# Fitting a nanobody to a strand of a YqaJ recombinase

An isoleucine sat midway along a strand of the target, offering a binder both a greasy side chain to lean on and a backbone to pair with. The target was a YqaJ viral recombinase family protein from Halomonadaceae, possibly just one domain of it, and the binder was a nanobody. All the structures and outcomes here came from computation, so they are plausible predictions that no experiment has checked.

Target sequence: MGIILNHNVGYSPDSLVGINGLLEIKTKLPKFLIEVLLKGKIPEEHIPQCQGGLWVSEREWIDFVSFWPGMPLFIQRAYRDEVMIRTIADRVEAFHEEME

Starting nanobody: QVQLVESGGGSVQAGGSLRLSCVASGDTSSIIVMGWFRQAPGKEREGVAALILSVGLTYYADSVKGRFTVSLDNAKNTVYLQMNSLKPEDTALYYCAALDSRGGTVTRPEDYAYWGQGTQVTVSA

Here is the predicted structure of the unmutated complex.
Amino acid sequence: MGIILNHNVGYSPDSLVGINGLLEIKTKLPKFLIEVLLKGKIPEEHIPQCQGGLWVSEREWIDFVSFWPGMPLFIQRAYRDEVMIRTIADRVEAFHEEME
Amino acid sequence: QVQLVESGGGSVQAGGSLRLSCVASGDTSSIIVMGWFRQAPGKEREGVAALILSVGLTYYADSVKGRFTVSLDNAKNTVYLQMNSLKPEDTALYYCAALDSRGGTVTRPEDYAYWGQGTQVTVSA
């Protein structure tokens, strides 16, 4: 999948899904995948990437998949969090202004 | 609200084939995985196969890999489980289930929001 350029940032999803969705697959070593399966939610360290991708792509949702061969899959659909997206956008704007 | 209705169960001799169907109706817009589970008498319900709807990724339990195939007919809102080379140990009540956007592990029954009534598969030696 190519890069999406918007809002002076780029984003490269693992796949576009229809007209409204994105896909992100994270391969995780068994120890870390077990942690995701036990917590039952998208890991905190990946949430900004998911929301940033939704912001740049202007899409509605992203399917986050954690995977390792031979182990059960974890999946969760995340929708736009407009508060977090606004925070991301403000920080990107502030950064660009500082560099100029 | 989602309703799931299974069909296609029955009796067959070992080595035979059956195809299960699961028709989904209602508001399916939040469904992200369709799964097949089975429960034999005295055993826990176990995940057999799953299909991630957005990308067509599949999961199969080791005991059925190469023999079972899950597939989707979008036009009919129907998920199939093609079961080939059936063995007596495949005898169980088979359930269709749907996992919604809240997510989870595709083999974990507790994570699925909607369930069908089950269809019996009996494989004789």
């Amino acid at each position: 999948m190519g890069i999406i350029l918007n809002h002076n940032v780029g984003y490269s999803p693992d796949s576009l899904v229809g007209i409204n969705g994105l896909l992100e697959i994270k391969t995780k070593l068994p120890k870390f995948l077990i942690e995701v399966l036990l917590k039952g939610k998208i890991p905190e360290e990946h949430i900004p990437q998911c929301q940033g991708g939704l912001w740049v792509s202007e899409r509605e949702w992203i399917d986050f998949v954690s995977f390792w061969p031979g182990m059960p899959l974890f999946i969760q659909r995340a929708y736009r969090d407009e508060v977090m997206i606004r925070t991301i956008a403000d920080r990107v704007e502030a950064f660009h202004e500082e560099m100029e | 609200q989602v309703q799931l209705v299974e069909s296609g169960g029955g009796s067959v001799q070992a080595g035979g084939s059956l195809r299960l169907s699961c028709v989904a109706s209602g508001d399916t817009s939040s469904i992200i995985v369709m799964g097949w589970f089975r429960q034999a008498p005295g055993k826990e319900r176990e995940g057999v196969a799953a299909l991630i709807l957005s990308v067509g990724l599949t999961y199969y339990a080791d005991s059925v890999k190469g023999r079972f195939t899950v597939s989707l007919d979008n036009a009919k809102n129907t998920v199939y489980l093609q079961m080939n080379s059936l063995k007596p140990e495949d005898t169980a009540l088979y359930y269709c289930a749907a996992l919604d956007s809240r997510g989870g592990t595709v083999t974990r029954p507790e994570d699925y929001a909607y369930w069908g009534q089950g269809t019996q598969v009996t494989v004789s030696a």

Numbering runs sequentially along each chain, not by an antibody scheme. That isoleucine was the target's I75. In the starting model, the nanobody's CDR3 ran alongside it, with binder residues S101, G104 and V106 making backbone hydrogen bonds to target residues R77, I75 and L73, respectively. Binder residues I32 and V33 in CDR1, and I52 in CDR2, rested against the same isoleucine.

A script chose the mutations, all on the nanobody, and applied each set to the running best.

## Trial 1: S54F/G103F

The S54F/G103F variant looked like a far worse binder than the running best in the prediction, and could not be placed confidently on the target. In CDR2, S54 had touched the target's W61 and hydrogen-bonded to D63, while G103 in CDR3 had only grazed I75 and Q76. Phenylalanine cannot make serine's side-chain bond and needs much more room than glycine, so either mutation could have been responsible.

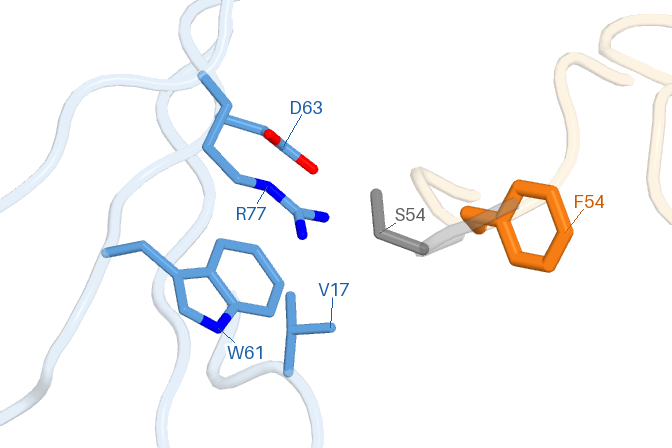
S54F near the target's V17, W61, D63 and R77, with the old side chain in gray, the new one in orange and target residues in blue. The close-ups each come from a single predicted structure, whose polar contacts are dashed; a bond that most other predictions lack is treated as absent in the text.

## Trial 2: G104R

As for G104R, it was predicted to bind much more loosely, with no reliable pose. G104 had paired its backbone with that of the target's I75. Glycine lets two chains approach closely, and a side chain here may have left too little room for that pairing.

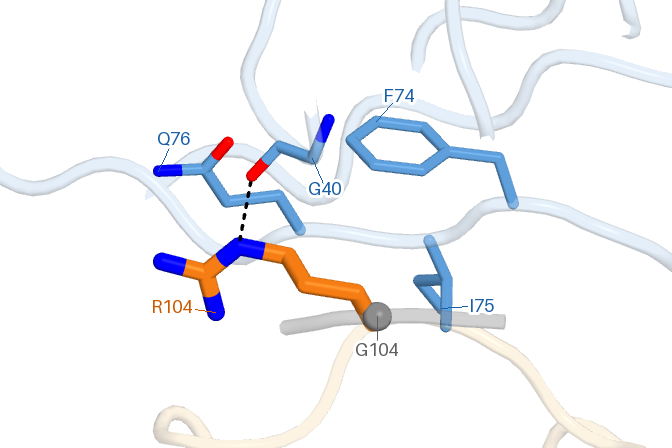
G104R beside the target's G40, F74, I75 and Q76.

## Trial 3: S29R/Y59K/S101T

Next to the running best, S29R/Y59K/S101T was predicted to bind about equally well. In CDR1, R29 gave up serine's faint contact with the target's R77. In CDR2, where tyrosine had brushed the target's M71, P72 and L73, K59 hydrogen-bonded to the M71 backbone. T101 still lay against R77 and Y79 but lost the backbone bond to R77. Gains and losses may have cancelled, and the starting design stayed.

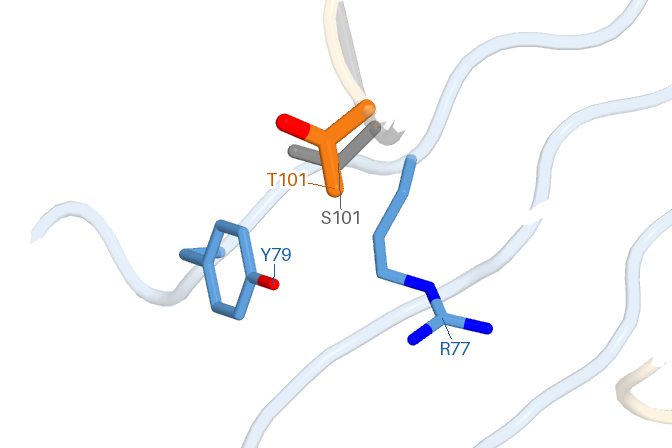
S101T with the target's R77 and Y79.

## Trial 4: G56D

G56D left the binder's modelled hold on the target about as it was. Neither glycine nor aspartate made steady contact from this CDR2 position, so the new charge apparently had little to act on. It was not kept.

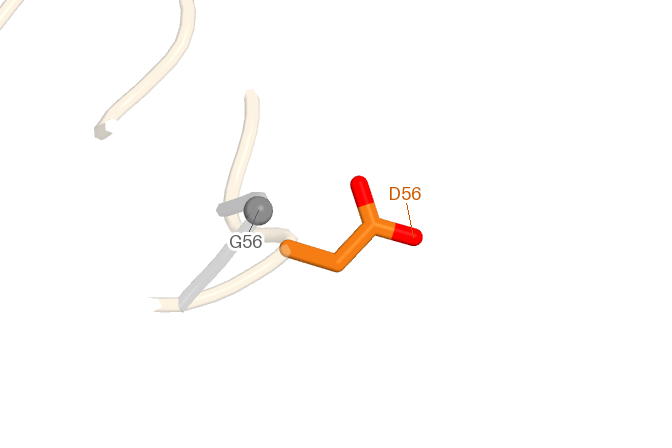
G56D, with no target residue near enough to draw.

## Trial 5: V33F/T58Y/R102L

With V33F/T58Y/R102L, predicted binding got far worse, and no trustworthy pose emerged. V33 had rested on the target's I75, T58 in CDR2 had skimmed L73, and R102 in CDR3 had made a hydrogen bond to Q76 involving the backbone. The new rings might have crowded the interface, or losing arginine might have unsettled CDR3, but the trial could not separate these possibilities.

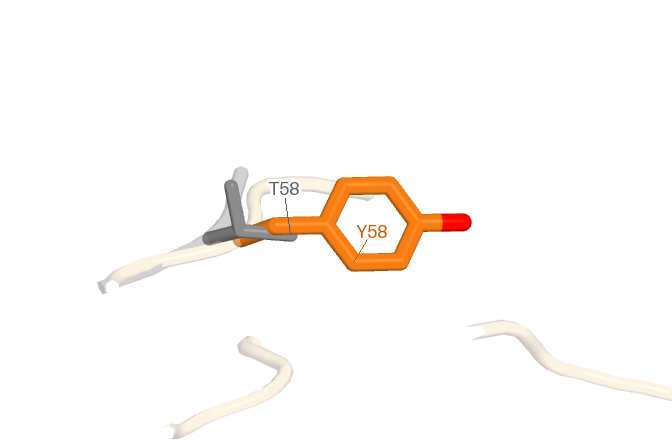
T58Y, with the variant laid onto the earlier design's pose and no target residue close enough to show.

## Trial 6: G103L/G104T/T105V

The computed affinity of G103L/G104T/T105V came out far behind the running best, and its position on the target was uncertain. These mutations replaced both glycines beside the target's I75, along with a threonine that had touched L37 and P72. Losing G104 again was a plausible cause, though the other mutations may have contributed.

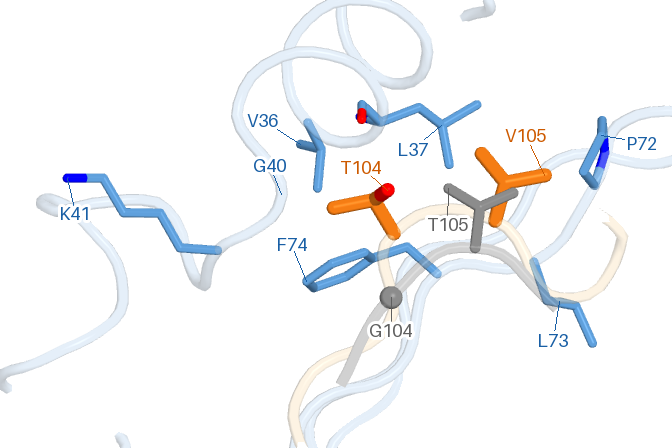
G104T and T105V laid onto the earlier design's pose, near target residues including L37, P72, L73 and F74.

## Trial 7: I31L/S101H/T105N

I31L/S101H/T105N looked like a better binder in the model and became the running best. In CDR1, L31 just reached the target's R77, where isoleucine had made no steady contact. H101 preserved serine's backbone bond to R77 and its contacts with R77 and Y79. N105 kept touching the target's helix at L37 but let go of P72, which the binder's Y59 now met more fully.

Histidine's flat ring could suit arginine and tyrosine neighbors, but no mutation was tested alone, so the credit belonged to the set.

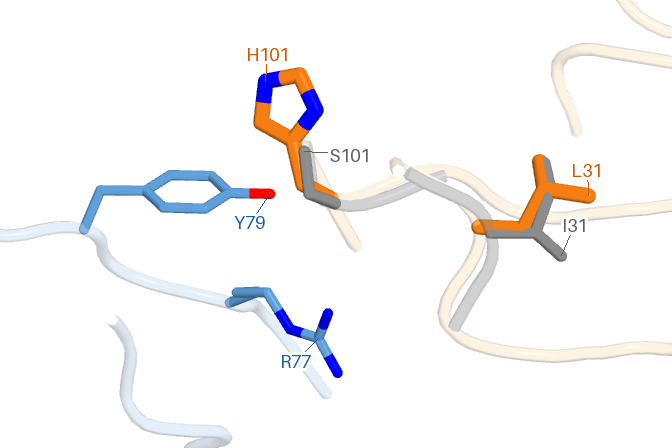
S101H and I31L near the target's R77 and Y79.

## Trial 8: R102W

R102W was predicted to bind far more loosely than the new running best, and the model found no convincing placement. Arginine's hydrogen bond with the target's Q76 had involved the backbone, so that contact alone did not explain the loss. A flexible, polar side chain may suit this spot better than a hydrophobic one, which would also fit the earlier leucine variant.

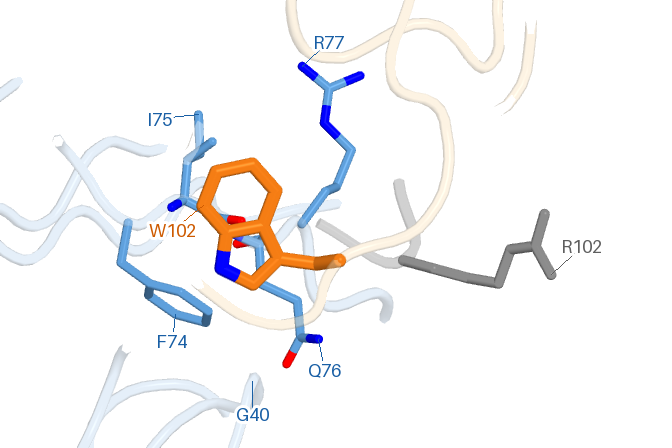
R102W laid onto the earlier design's pose, beside the target's G40, F74, I75, Q76 and R77.

## Trial 9: G104Y/N105I/V106M

Compared with the running best, G104Y/N105I/V106M was expected to bind much worse, and its pose was unresolved. G104 and V106 had paired with the target's backbone at I75 and L73, with N105 touching L37 between them. Replacing the glycine might have been enough to disrupt this stretch, so little could be concluded about isoleucine or methionine.

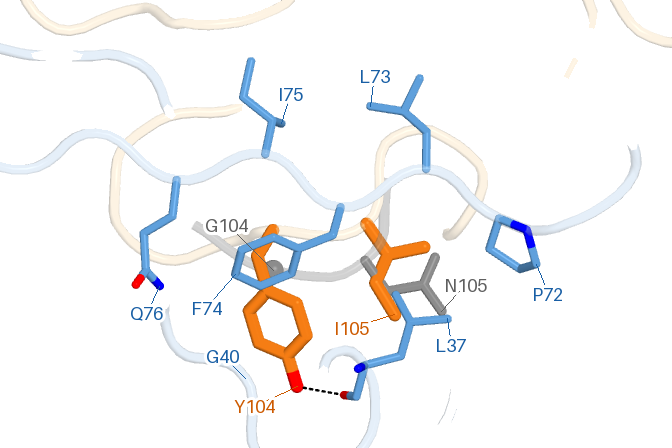
G104Y and N105I near target residues including L37, L73, F74 and I75.

## Trial 10: I32V

I32V left the predicted grip essentially unchanged and was not adopted. Valine, one carbon smaller, still touched the target's I75 and R77 but no longer reached Q76. The binder's S54 also lost touch with W61. Neither lost contact seemed to matter much.

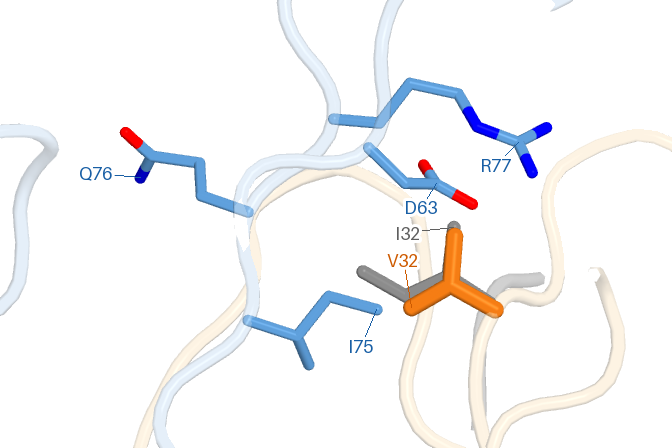
I32V with the target's D63, I75, Q76 and R77.

## Trial 11: S29Q/S54T/R102I

When it came to S29Q/S54T/R102I, modelled binding fell sharply, leaving no dependable pose. S29 had lightly touched the target's R77, S54 had bonded to D63, and R102 had bonded to Q76. Threonine retains a hydroxyl, so suspicion fell more naturally on another hydrophobic replacement for R102, though nothing here isolated it.

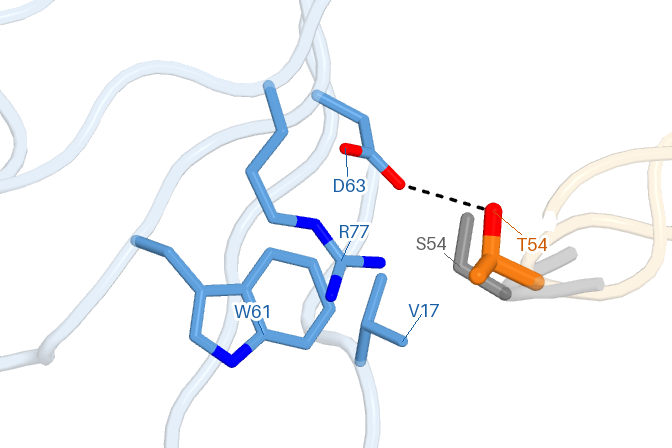
S54T near the target's V17, W61, D63 and R77.

## Trial 12: V33P

The predicted affinity of V33P came out far behind. Proline touched the target's I75 just as valine had. Elsewhere, the binder's I52 gained contact with L73 and Y59 with M71, while I32 lost Q76 and S54 lost W61. These shifts did not explain the drop. Proline restricts the backbone and lacks an amide hydrogen, so it may have strained the base of CDR1.

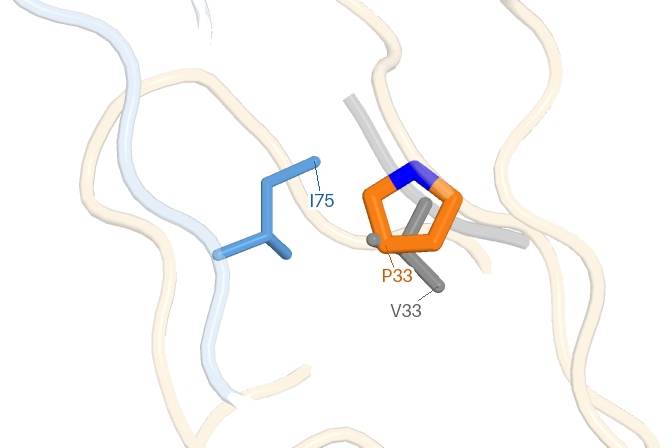
V33P beside the target's I75.

## Trial 13: S54N

S54N looked like neither a better nor a worse binder in the prediction, and was set aside. Asparagine lay against the target's V17, giving up serine's W61 contact and D63 hydrogen bond. The binder's I52 picked up L73 and Y59 picked up M71, while I32 slipped off Q76 and R77. The D63 bond was apparently replaceable.

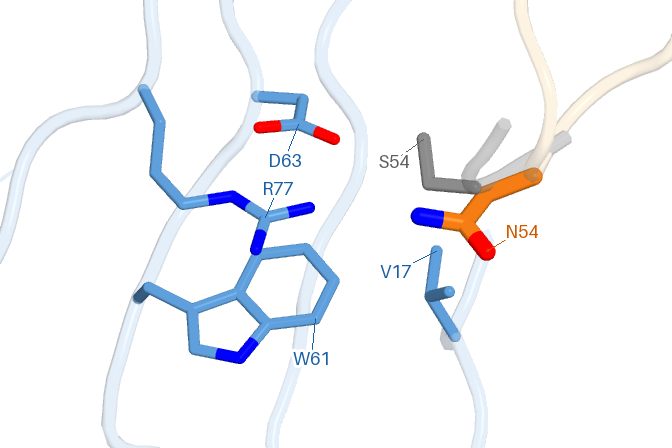
S54N with the target's V17, W61, D63 and R77.

## Trial 14: V33A

V33A was predicted to bind more tightly and became the running best, even though alanine lost valine's steady contact with the target's I75. The binder's I52 gained L73, Y59 gained M71, and S54 moved from W61 to V17. Similar shifts had accompanied proline, so they were not a sufficient explanation. Alanine may have freed some space without imposing proline's backbone constraints.

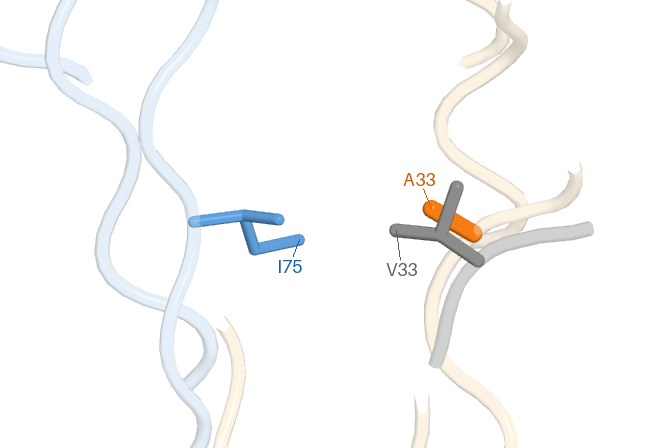
V33A beside the target's I75.

## Trial 15: I32V/I52G

Against the running best, I32V/I52G bound better in the model, and both mutations were carried forward. V32 again kept the target's I75 and R77 while losing Q76. G52 only grazed L73 and I75, where isoleucine had sat firmly. Meanwhile, the binder's V55 gained contact with the target's I25 and V65, and S29 formed a backbone hydrogen bond with R77.

Removing bulk may have let CDR2 settle onto the hydrophobic strands. The earlier neutral result for I32V pointed toward I52G, but that test had preceded V33A, so the credit remained uncertain.

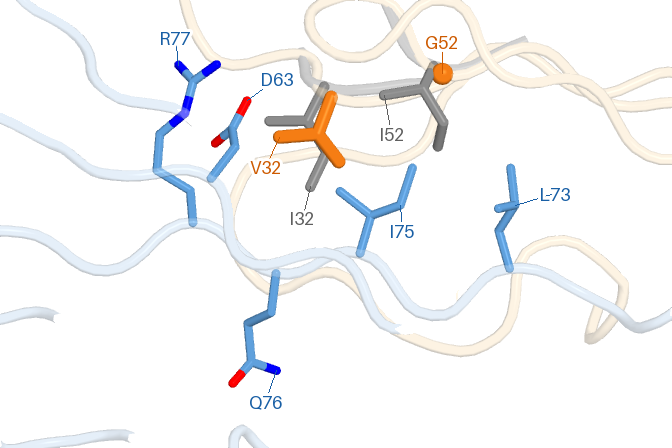
I32V and I52G with the target's D63, L73, I75, Q76 and R77.

## Trial 16: V55I/N105I

V55I/N105I left the computed hold far looser. Although larger than valine, I55 kept only the target's L23, losing I25 and V65. I105 added P72 and F74 to asparagine's L37 contact, but the binder's R102 lost its bond to Q76 and V106 came away from I75. One or both isoleucines may have pushed the binder out of its close fit.

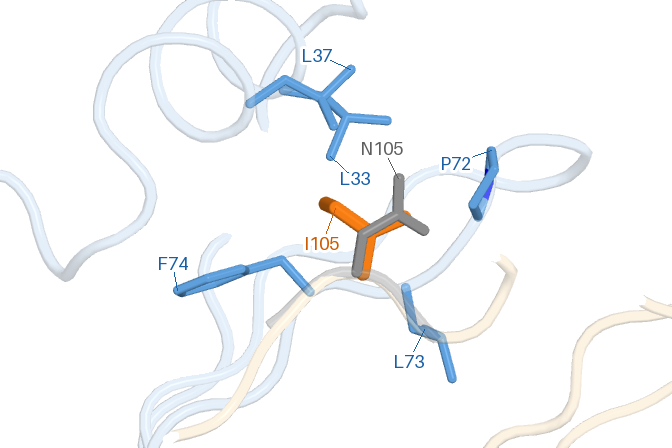
N105I near the target's L33, L37, P72, L73 and F74.

## The resulting design

The overall best came from trial 15 and carried I31L/I32V/V33A/I52G/S101H/T105N. It was predicted to bind far better than the starting nanobody, with a confidently modelled interface.

Final nanobody: QVQLVESGGGSVQAGGSLRLSCVASGDTSSLVAMGWFRQAPGKEREGVAALGLSVGLTYYADSVKGRFTVSLDNAKNTVYLQMNSLKPEDTALYYCAALDHRGGNVTRPEDYAYWGQGTQVTVSA

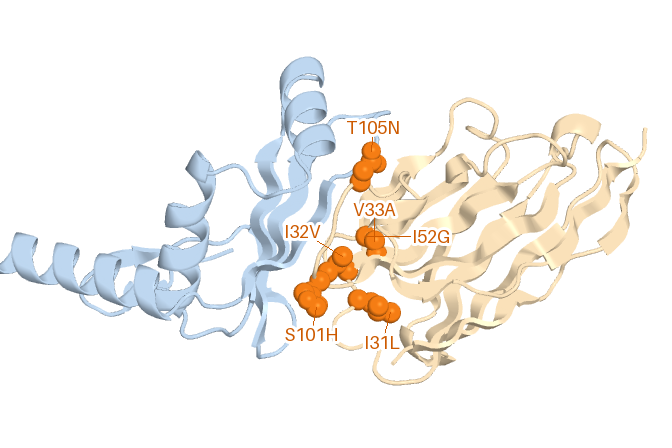
The whole final complex, with the target in pale blue, the binder in pale orange and side chains that differ from the start as orange spheres.

## What this target wants

The predictions favored a CDR3 paired backbone to backbone with the target, joining binder residues H101, G104 and V106 to R77, I75 and L73. They supported keeping glycine at 104 and arginine at 102, since each was costly to replace on its own. Histidine at 101 and asparagine at 105 were favored as part of a set with L31.

Around the target's I75, the models preferred small binder side chains: alanine at 33, and glycine at 52 together with valine at 32. Hydrophobic CDR2 residues covered the neighboring surface, with V55 on the target's L23, I25 and V65, L57 on F67 and L73, and Y59 on M71 and P72. Binder position 54 accepted polar serine or asparagine.

The predictions argued against proline at 33, side chains at 104, hydrophobic replacements at 102, and the isoleucine pair at 55 and 105. Overall, they favored leaving enough room for the two backbones to meet.